# Fitting a nanobody to a LysR family regulator

A phenylalanine projects from a helix of the target, a bacterial LysR family transcriptional regulator, amid greasy and charged neighbors. The binder is a nanobody, which can approach this surface with its framework and its three loops, CDR1 to CDR3. All structures and binding effects here are computed estimates that only experiments could confirm.

Target sequence: MELRHLKYFVTVAEELSFSRAAVRLDISQPTLSRQIKNLEDELNVVLFLRQSDGLILTEGGKFFLEQSKRYFTSQSCRRANPQGSLH

Starting binder: QVQLQESGGGVVGPGGSLRLACAFSGRIDGIWLMAWFRQTPGEERDFVAAIQWEDGSTSYGDFVEGRFTITRDNAKNTVNLQMNFLKPEDTADYYCAALVWIATLRLRMYWGQGTQVTVSS

This is the structural model for those sequences.
Amino acid sequence: MELRHLKYFVTVAEELSFSRAAVRLDISQPTLSRQIKNLEDELNVVLFLRQSDGLILTEGGKFFLEQSKRYFTSQSCRRANPQGSLH
Amino acid sequence: QVQLQESGGGVVGPGGSLRLACAFSGRIDGIWLMAWFRQTPGEERDFVAAIQWEDGSTSYGDFVEGRFTITRDNAKNTVNLQMNFLKPEDTADYYCAALVWIATLRLRMYWGQGTQVTVSS
């Protein structure tokens, strides 16, 4: 998998919605959903569960989100330039 | 390019302890995370514990409840999982995993073959 797939995952996890995450990423929802499924298949780990009232993270999903955010924060600090920063 | 070999599984009674080890080799200079997962038949793999390679920080799944400890031994190229106060629900195959930067902007997950832990009731 590539770094952009990590960004897709973080965006879906922050929104807890494929629709809202797709808008933020400026890609189609079917594309985003497929990319997340491919990521889960490559990792052999389920990251999200559908609930009756929305999307939630699994324990693996919570762990991966925490590590992914720490990675992106570290990269932003190293550049000392906030213009490319992820939120 | 990374090889992982688990060991230390076995059969114990409730409240017992086991120490799992994961030996790793190959192109290990890009390791980001080392982790333990577990799986029961017919279910997805569950996160157990992880250690971030660079800073040594650790994370645990909620069900661990302070009973397990992940450590690394750089001299032996191993990651260990100390498991205490084992319960029958801890019975599973335990898998070691490595998440590795294999190139700029590319990650790969590597898995071991698993080691069985059985906690007899």
């Amino acid at each position: 998998m590539e770094l952009r797939h990590l960004k897709y995952f973080v965006t879906v996890a922050e929104e807890l919605s494929f629709s809202r995450a797709a808008v933020r990423l400026d890609i189609s929802q079917p594309t985003l959903s497929r990319q997340i499924k491919n990521l889960e298949d490559e990792l052999n780990v389920v990251l999200f569960l559908r609930q009756s009232d929305g999307l939630i993270l699994t324990e693996g999903g919570k762990f991966f989100l925490e590590q992914s955010k720490r990675y992106f924060t570290s990269q932003s600090c190293r550049r000392a330039n906030p213009q490319g920063s992820l939120h | 390019q990374v090889q992982l070999q688990e060991s230390g599984g076995g059969v114990v009674g409730p409240g017992g302890s086991l120490r799992l080890a994961c030996a790793f080799s190959g192109r290990i200079d890009g390791i980001w995370l080392m982790a333990w997962f577990r799986q029961t038949p017919g279910e997805e793999r569950d996160f157990v514990a992880a250690i971030q390679w660079e800073d040594g920080s650790t994370s645990y799944g909620d069900f661990v409840e302070g009973r397990f400890t992940i450590t690394r031994d750089n001299a032996k190229n191993t990651v260990n999982l100390q498991m205490n106060f084992l319960k029958p629900e801890d019975t599973a195959d335990y898998y070691c995993a490595a998440l590795v930067w294999i190139a700029t902007l590319r990650l790969r997950m590597y898995w071991g073959q698993g080691t069985q832990v059985t906690v007899s009731s």

Numbering runs sequentially along each chain, not by an antibody scheme. Every substitution is in the binder, and each mutant is built on and compared with the running best, initially the starting design.

## Mutant 1

Problem: In CDR3, Leu99 packs against target Phe64, while Leu107 rests on target Met1 and shares a backbone hydrogen bond with it. What follows from Leu99→Trp and Leu107→Met?

Solution: The mutant underperforms in silico and is dropped. No reliable pose emerges. Tryptophan may crowd Phe64, but either substitution could be responsible.

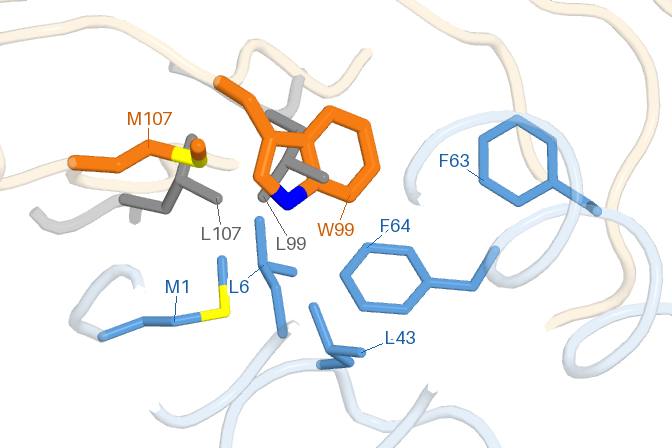
Leu99→Trp and Leu107→Met near target Met1, Leu43 and Phe64, with old side chains gray, new ones orange and target residues blue. Dashes in these pictures mark polar contacts in a single prediction; the text counts only contacts that most of the models share.

## Mutant 2

Problem: CDR1's Leu33 touches target Phe63 and Gln67. How does Leu33→Ile fare?

Solution: It ranks about level, so Leu33 stays. Isoleucine, similarly sized and greasy, keeps both partners, although binder Ser59 loses Phe63.

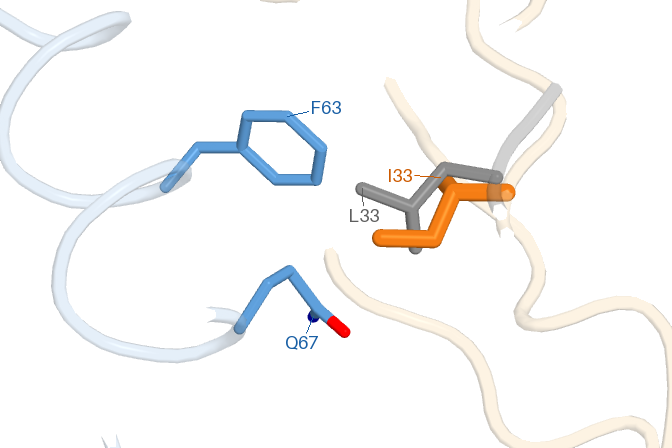
Leu33→Ile beside target Phe63 and Gln67.

## Mutant 3

Problem: Asp55 in CDR2 forms a salt bridge with target Arg70. What does Asp55→Thr do?

Solution: The modelled interaction gets weaker, and Asp55 is retained. Neutral threonine finds no lasting partner. Binder Arg106 gains a salt bridge to target Glu2, but this apparently cannot offset the lost charge pair and binder Trp32's lost contact with target Ser68.

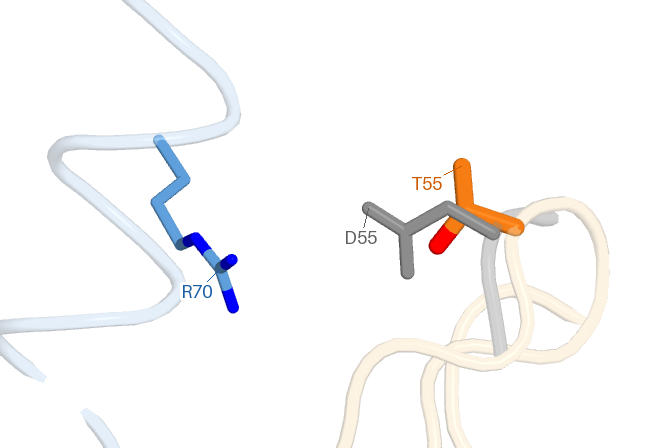
Asp55→Thr near target Arg70.

## Mutant 4

Problem: CDR2's Ser59 lies against target Phe63, Leu99 against Phe64 and Leu107 against Met1. What comes of Ser59→Ala, Leu99→Trp and Leu107→Thr?

Solution: The predicted effect is strongly negative, and all are discarded. The pose is too uncertain to interpret. Trp99 recurs from Mutant 1, which makes it a suspect without isolating it.

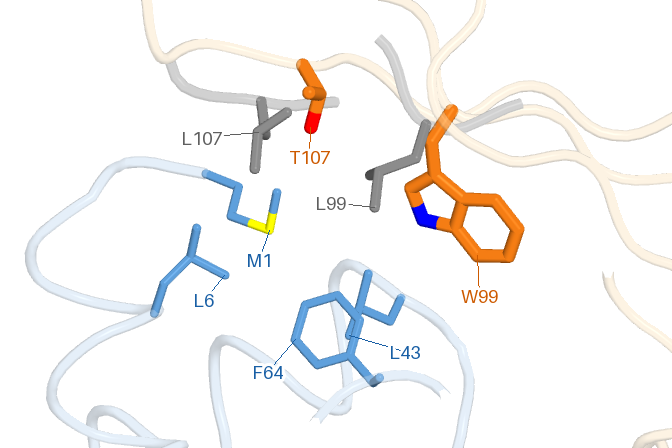
Leu107→Thr and Leu99→Trp near target Met1, Leu6, Leu43 and Phe64.

## Mutant 5

Problem: Trp101 in CDR3 contacts target Leu3 and Tyr71. How does Trp101→Phe compare?

Solution: It outperforms in silico and becomes the running best. Phenylalanine keeps both contacts, suggesting that a smaller ring fits this hydrophobic spot more comfortably. Binder Arg106 pairs with target Glu2 and binder Trp32 leaves Ser68, but both shifts also occur in Mutant 3, so they hardly explain the gain.

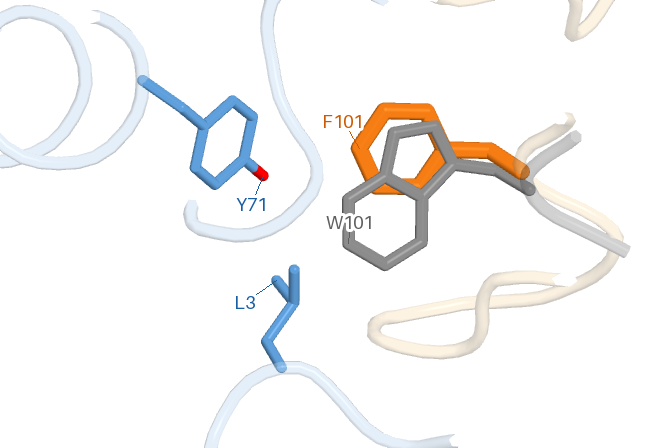
Trp101→Phe beside target Leu3 and Tyr71.

## Mutant 6

Problem: Ile28 in CDR1 has no steady target partner. Does Ile28→Thr matter?

Solution: The ranking is essentially unchanged, and Ile28 remains. Threonine likewise stays out of contact, so its added polarity probably matters little.

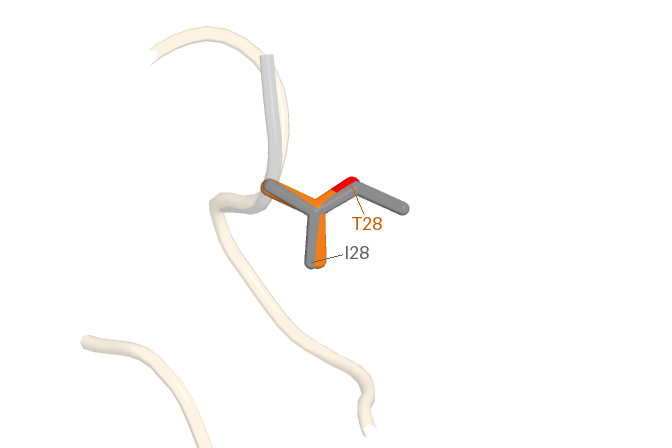
Ile28→Thr, with no target residue close enough to draw.

## Mutant 7

Problem: CDR1's Trp32 packs against target Leu6, Gln67 and Tyr71, and Ser59 against Phe63. What happens with Trp32→Tyr and Ser59→Glu?

Solution: The mutant ranks far lower and is set aside. Tyr32 only grazes Gln67, Arg70 and Tyr71. Glu59 trades Phe63 for contact with target Glu66, a like charge, and a hydrogen bond to Gln67. The binder's Asp55 salt bridge and Leu99 packing also vanish, so the damage seems widely spread.

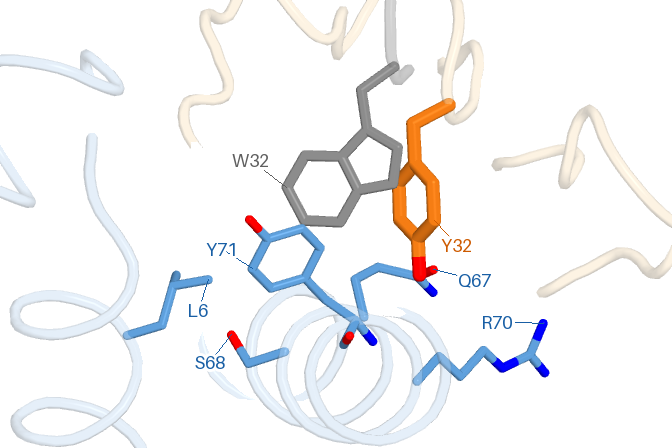
Trp32→Tyr among target Leu6, Gln67, Arg70 and Tyr71.

## Mutant 8

Problem: Ala50 in CDR2 sits against target Phe63, and Leu99 against Phe64. What about Ala50→Tyr with Leu99→Ser?

Solution: The pair is computed to be highly unfavorable and is not kept. No dependable pose results. Tyrosine might crowd one target ring while serine leaves the other uncovered.

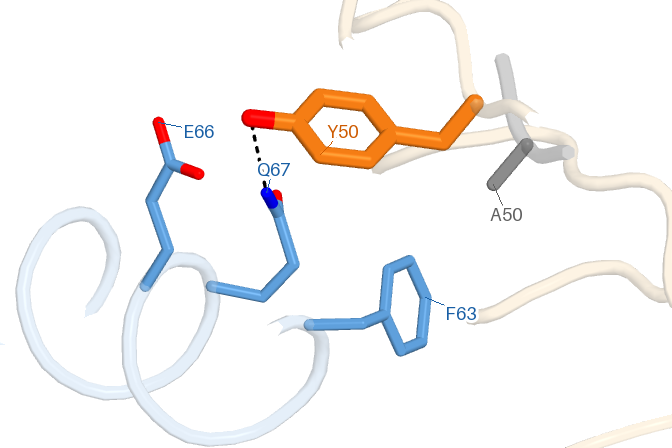
Ala50→Tyr near target Phe63, Glu66 and Gln67.

## Mutant 9

Problem: Met109 in CDR3 packs against target Leu43. What is the effect of Met109→Trp?

Solution: The modelled interaction gets much weaker, so Met109 stays. Tryptophan still reaches Leu43, but binder Trp111 loses its hydrogen bond to that residue's backbone. Binder Leu99 also leaves target Phe64, and binder Phe47 leaves target Glu59. The bulky ring probably pushes the surfaces apart.

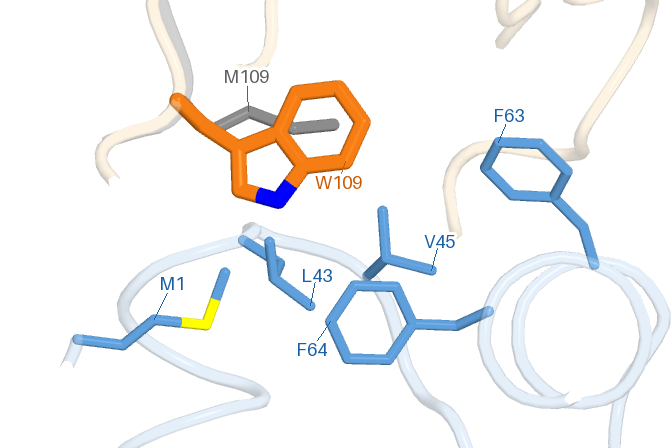
Met109→Trp near target Leu43, Val45 and Phe64.

## Mutant 10

Problem: CDR3's Arg106 pairs with target Glu2. Leu107 bonds to Met1's backbone and packs against target Met1, Leu3 and Leu6. How do Arg106→Leu and Leu107→Arg fare?

Solution: They rank lower and are dropped. The pose shifts: Leu106 takes over the Met1 bond, Arg107 merely brushes Met1, and binder Trp32 loses its packing. A charge probably suits Leu107's greasy surroundings poorly, though the lost salt bridge may also count.

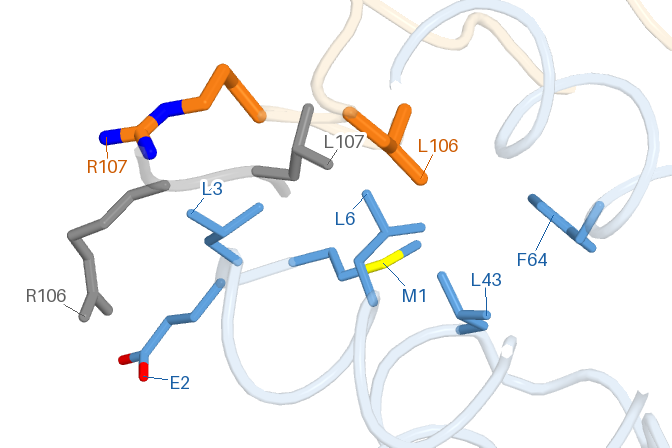
Arg106→Leu and Leu107→Arg near target Met1, Glu2, Leu3 and Leu6.

## Mutant 11

Problem: Leu33 touches target Phe63 and Gln67, while CDR2's Glu54 has no steady partner. What do Leu33→Val and Glu54→Tyr bring?

Solution: The predicted effect is negative, leaving the running best in place. Val33 keeps both contacts and Tyr54 makes none. Other binder residues rearrange, with Trp32 losing target Leu6 and Phe101 losing Leu3. Valine may underfill its space, but its role is not isolated.

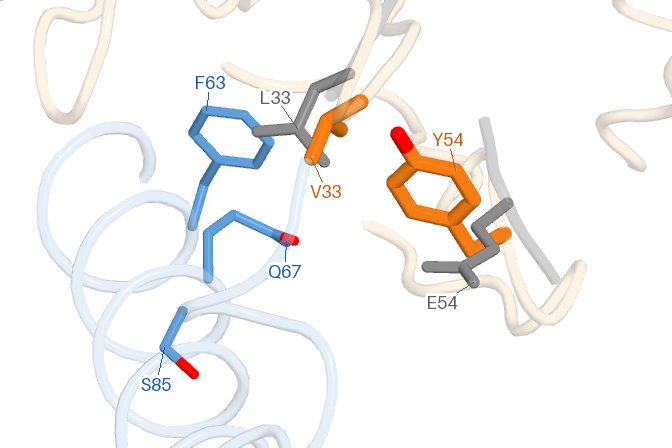
Leu33→Val and Glu54→Tyr near target Phe63, Gln67 and Ser85.

## Mutant 12

Problem: Ser59 and Leu99 contact target Phe63 and Phe64 respectively. CDR3's Leu105 packs against target Leu3 and bonds to its backbone. What results from Ser59→Met, Leu99→Asn and Leu105→Val?

Solution: The mutant badly underperforms in silico and is discarded. Its pose is unreliable. Polar asparagine is plausibly a poor partner for Phe64, but any of the substitutions could contribute.

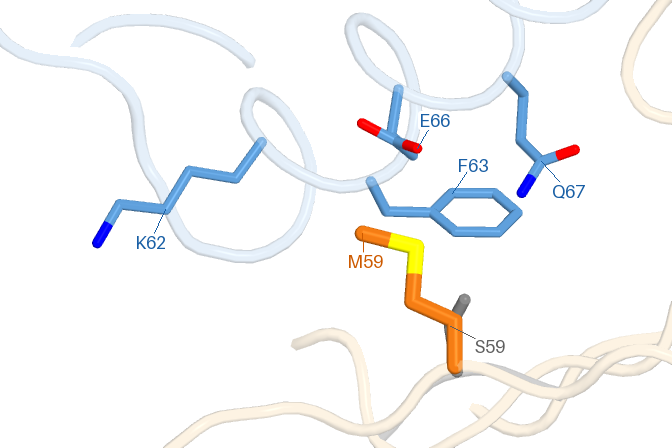
Ser59→Met near target Lys62, Phe63, Glu66 and Gln67.

## Mutant 13

Problem: Ala50 meets target Phe63 with just a methyl group. What does Ala50→Leu do?

Solution: It ranks far lower, and alanine is retained. No trustworthy pose forms. Together with Mutant 8, this suggests too little room for a large side chain, even a hydrophobic one.

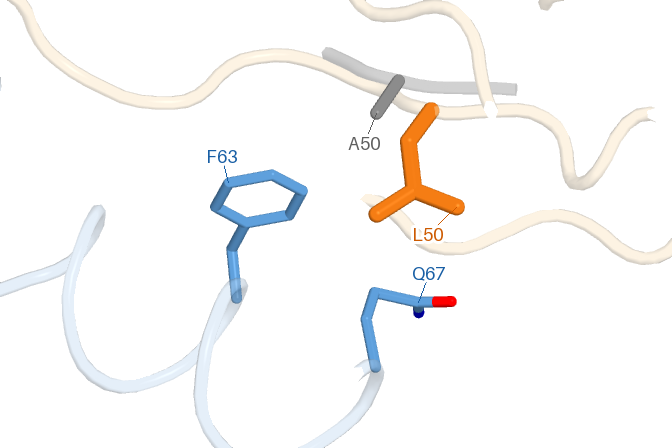
Ala50→Leu beside target Phe63 and Gln67.

## Mutant 14

Problem: Thr104 in CDR3 makes no lasting target contact. How does Thr104→Glu compare?

Solution: The predicted effect is neutral, so the running best stands. Glutamate only skims target Leu3, and its charge probably faces solvent.

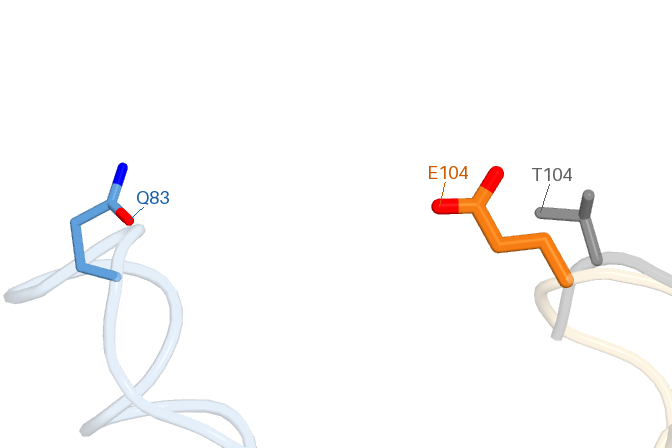
Thr104→Glu near target Gln83.

## Mutant 15

Problem: Leu33 touches target Phe63 and Gln67, Thr104 has no partner, and Arg106 pairs with target Glu2. What follows from Leu33→Phe, Thr104→Glu and Arg106→Lys?

Solution: The modelled interaction gets stronger, and all three are carried forward. Phe33 contacts both Phe63 and Phe64. Glu104 grazes Leu3, Lys106 only brushes Met1 and Glu2, and binder Leu105 stops packing against Leu3. Aromatic packing is an attractive explanation, as Glu104 alone is neutral, but Phe33's effect cannot be separated from Lys106's.

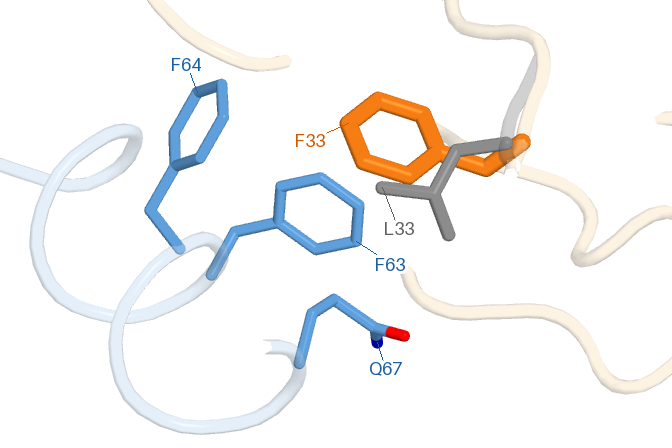
Leu33→Phe beside target Phe63, Phe64 and Gln67.

## Mutant 16

Problem: Trp32 still packs against target Leu6, Gln67 and Tyr71. What does Trp32→Tyr do alone?

Solution: It is computed to be unfavorable, so Trp32 stays. Tyrosine packs against Tyr71 and hydrogen-bonds to the backbones of Gln67 and Tyr71, but misses Leu6. As Mutant 7 also hints, tryptophan's broader ring seems better suited here.

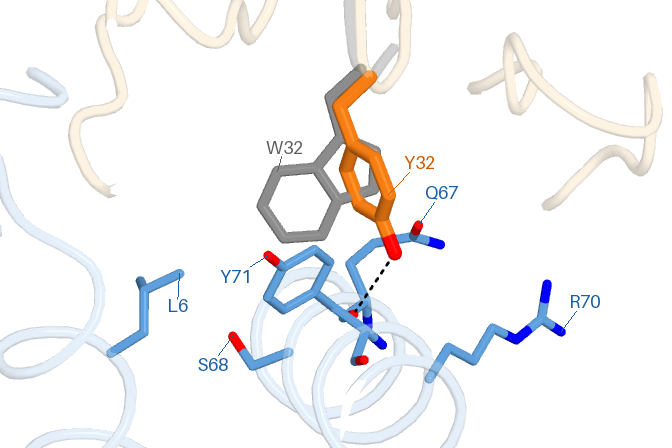
Trp32→Tyr among target Leu6, Gln67, Ser68 and Tyr71.

## Mutant 17

Problem: CDR2's Gln52 packs against and hydrogen-bonds to target Gln67, while Leu105 bonds to target Leu3's backbone. What comes of Gln52→Val and Leu105→Asp?

Solution: The pair ranks higher and joins the running best. Val52 scarcely reaches Gln67. Asp105 keeps the backbone bond, which needs no particular side chain, and packs against Leu3 as binder Phe101 leaves it. These contacts do not clearly explain the gain or assign the credit.

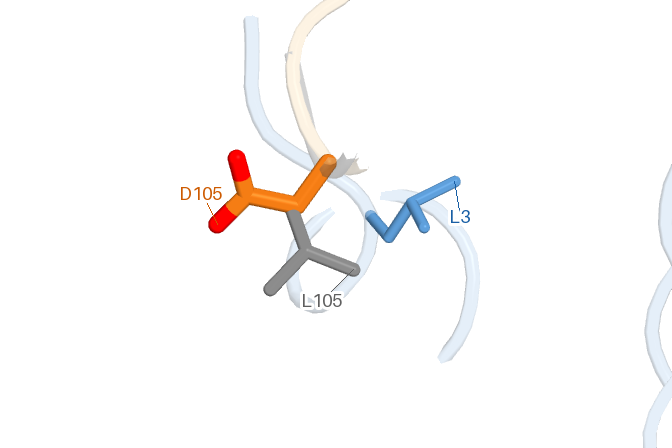
Leu105→Asp beside target Leu3.

## Mutant 18

Problem: Glu54 now touches target Leu86, and Met109 rests on Leu43. How do Glu54→Ser and Met109→Ala fare?

Solution: The ranking holds about steady, and neither is adopted. Ser54 loses Leu86, while Ala109 still meets Leu43. Binder Trp32 gains target Ser68, and Phe33 gains Gln67. Position 109 appears to tolerate shrinking better than enlargement.

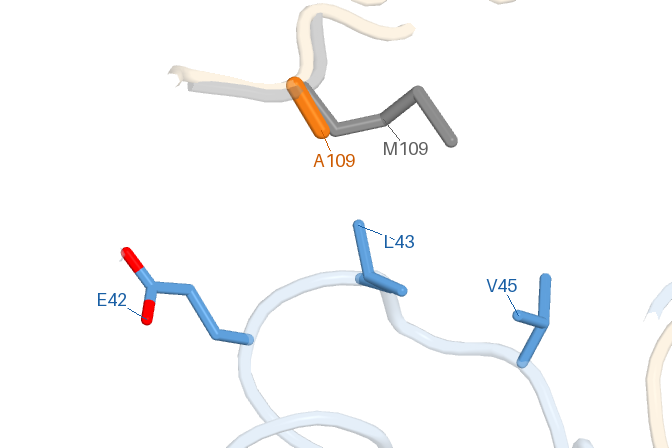
Met109→Ala near target Glu42, Leu43 and Val45.

## Mutant 19

Problem: Met34 in CDR1 has no steady target contact. What does Met34→Ile change?

Solution: The mutant performs about equally in silico, so Met34 remains. Isoleucine makes no contact either, and this position probably faces the nanobody's core.

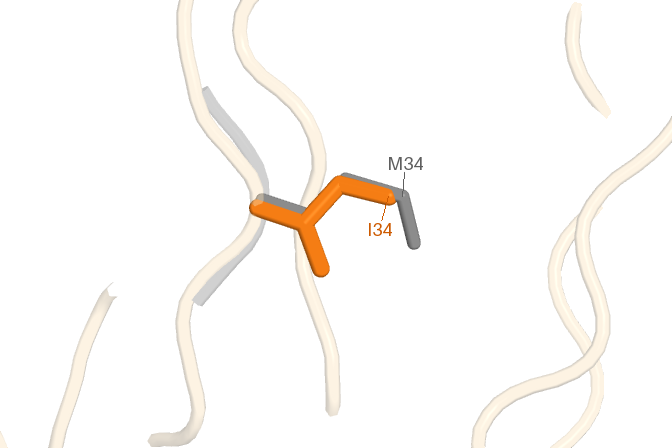
Met34→Ile, with no target residue near enough to show.

## What this target wants

The overall best is Mutant 17, which carries Leu33→Phe, Gln52→Val, Trp101→Phe, Thr104→Glu, Leu105→Asp and Arg106→Lys. It ranks far higher than the start, with a confidently predicted interface.

Final binder: QVQLQESGGGVVGPGGSLRLACAFSGRIDGIWFMAWFRQTPGEERDFVAAIVWEDGSTSYGDFVEGRFTITRDNAKNTVNLQMNFLKPEDTADYYCAALVFIAEDKLRMYWGQGTQVTVSS

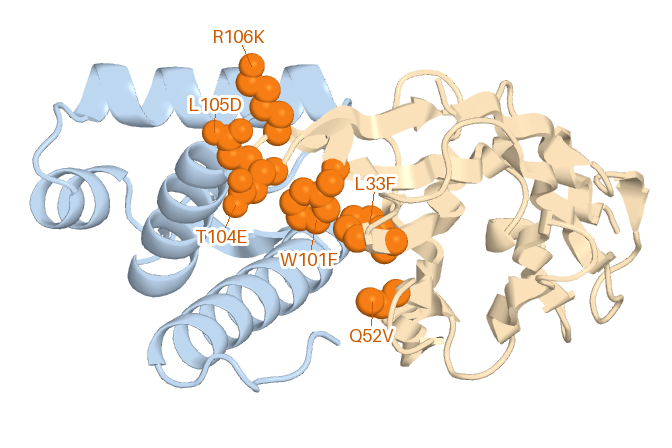
The final complex, with the target pale blue, the binder pale orange and side chains that differ from the start as orange spheres.

The predictions favor close hydrophobic packing around target Phe63 and Phe64. Binder Phe33 spans both rings, Phe47 and the small Ala50 and Ser59 meet Phe63, and Leu99 meets Phe64. Every mutant altering position 59 or 99 ranks lower, though always with other substitutions present.

Near target Tyr71, the predictions favor tryptophan at binder position 32 and phenylalanine at 101. Binder Asp105 and the greasy Leu107 hold target Leu3 and Met1 through backbone bonds and packing, while framework Phe37 and Trp111 cover target Val45. Aspartate is preferred to threonine at binder position 55, although only Ser57 bonds to target Arg70 in the final model.

The computed results argue against bulk at binder positions 50 and 109, tyrosine at 32 and, more tentatively, polar side chains at 99 and 107.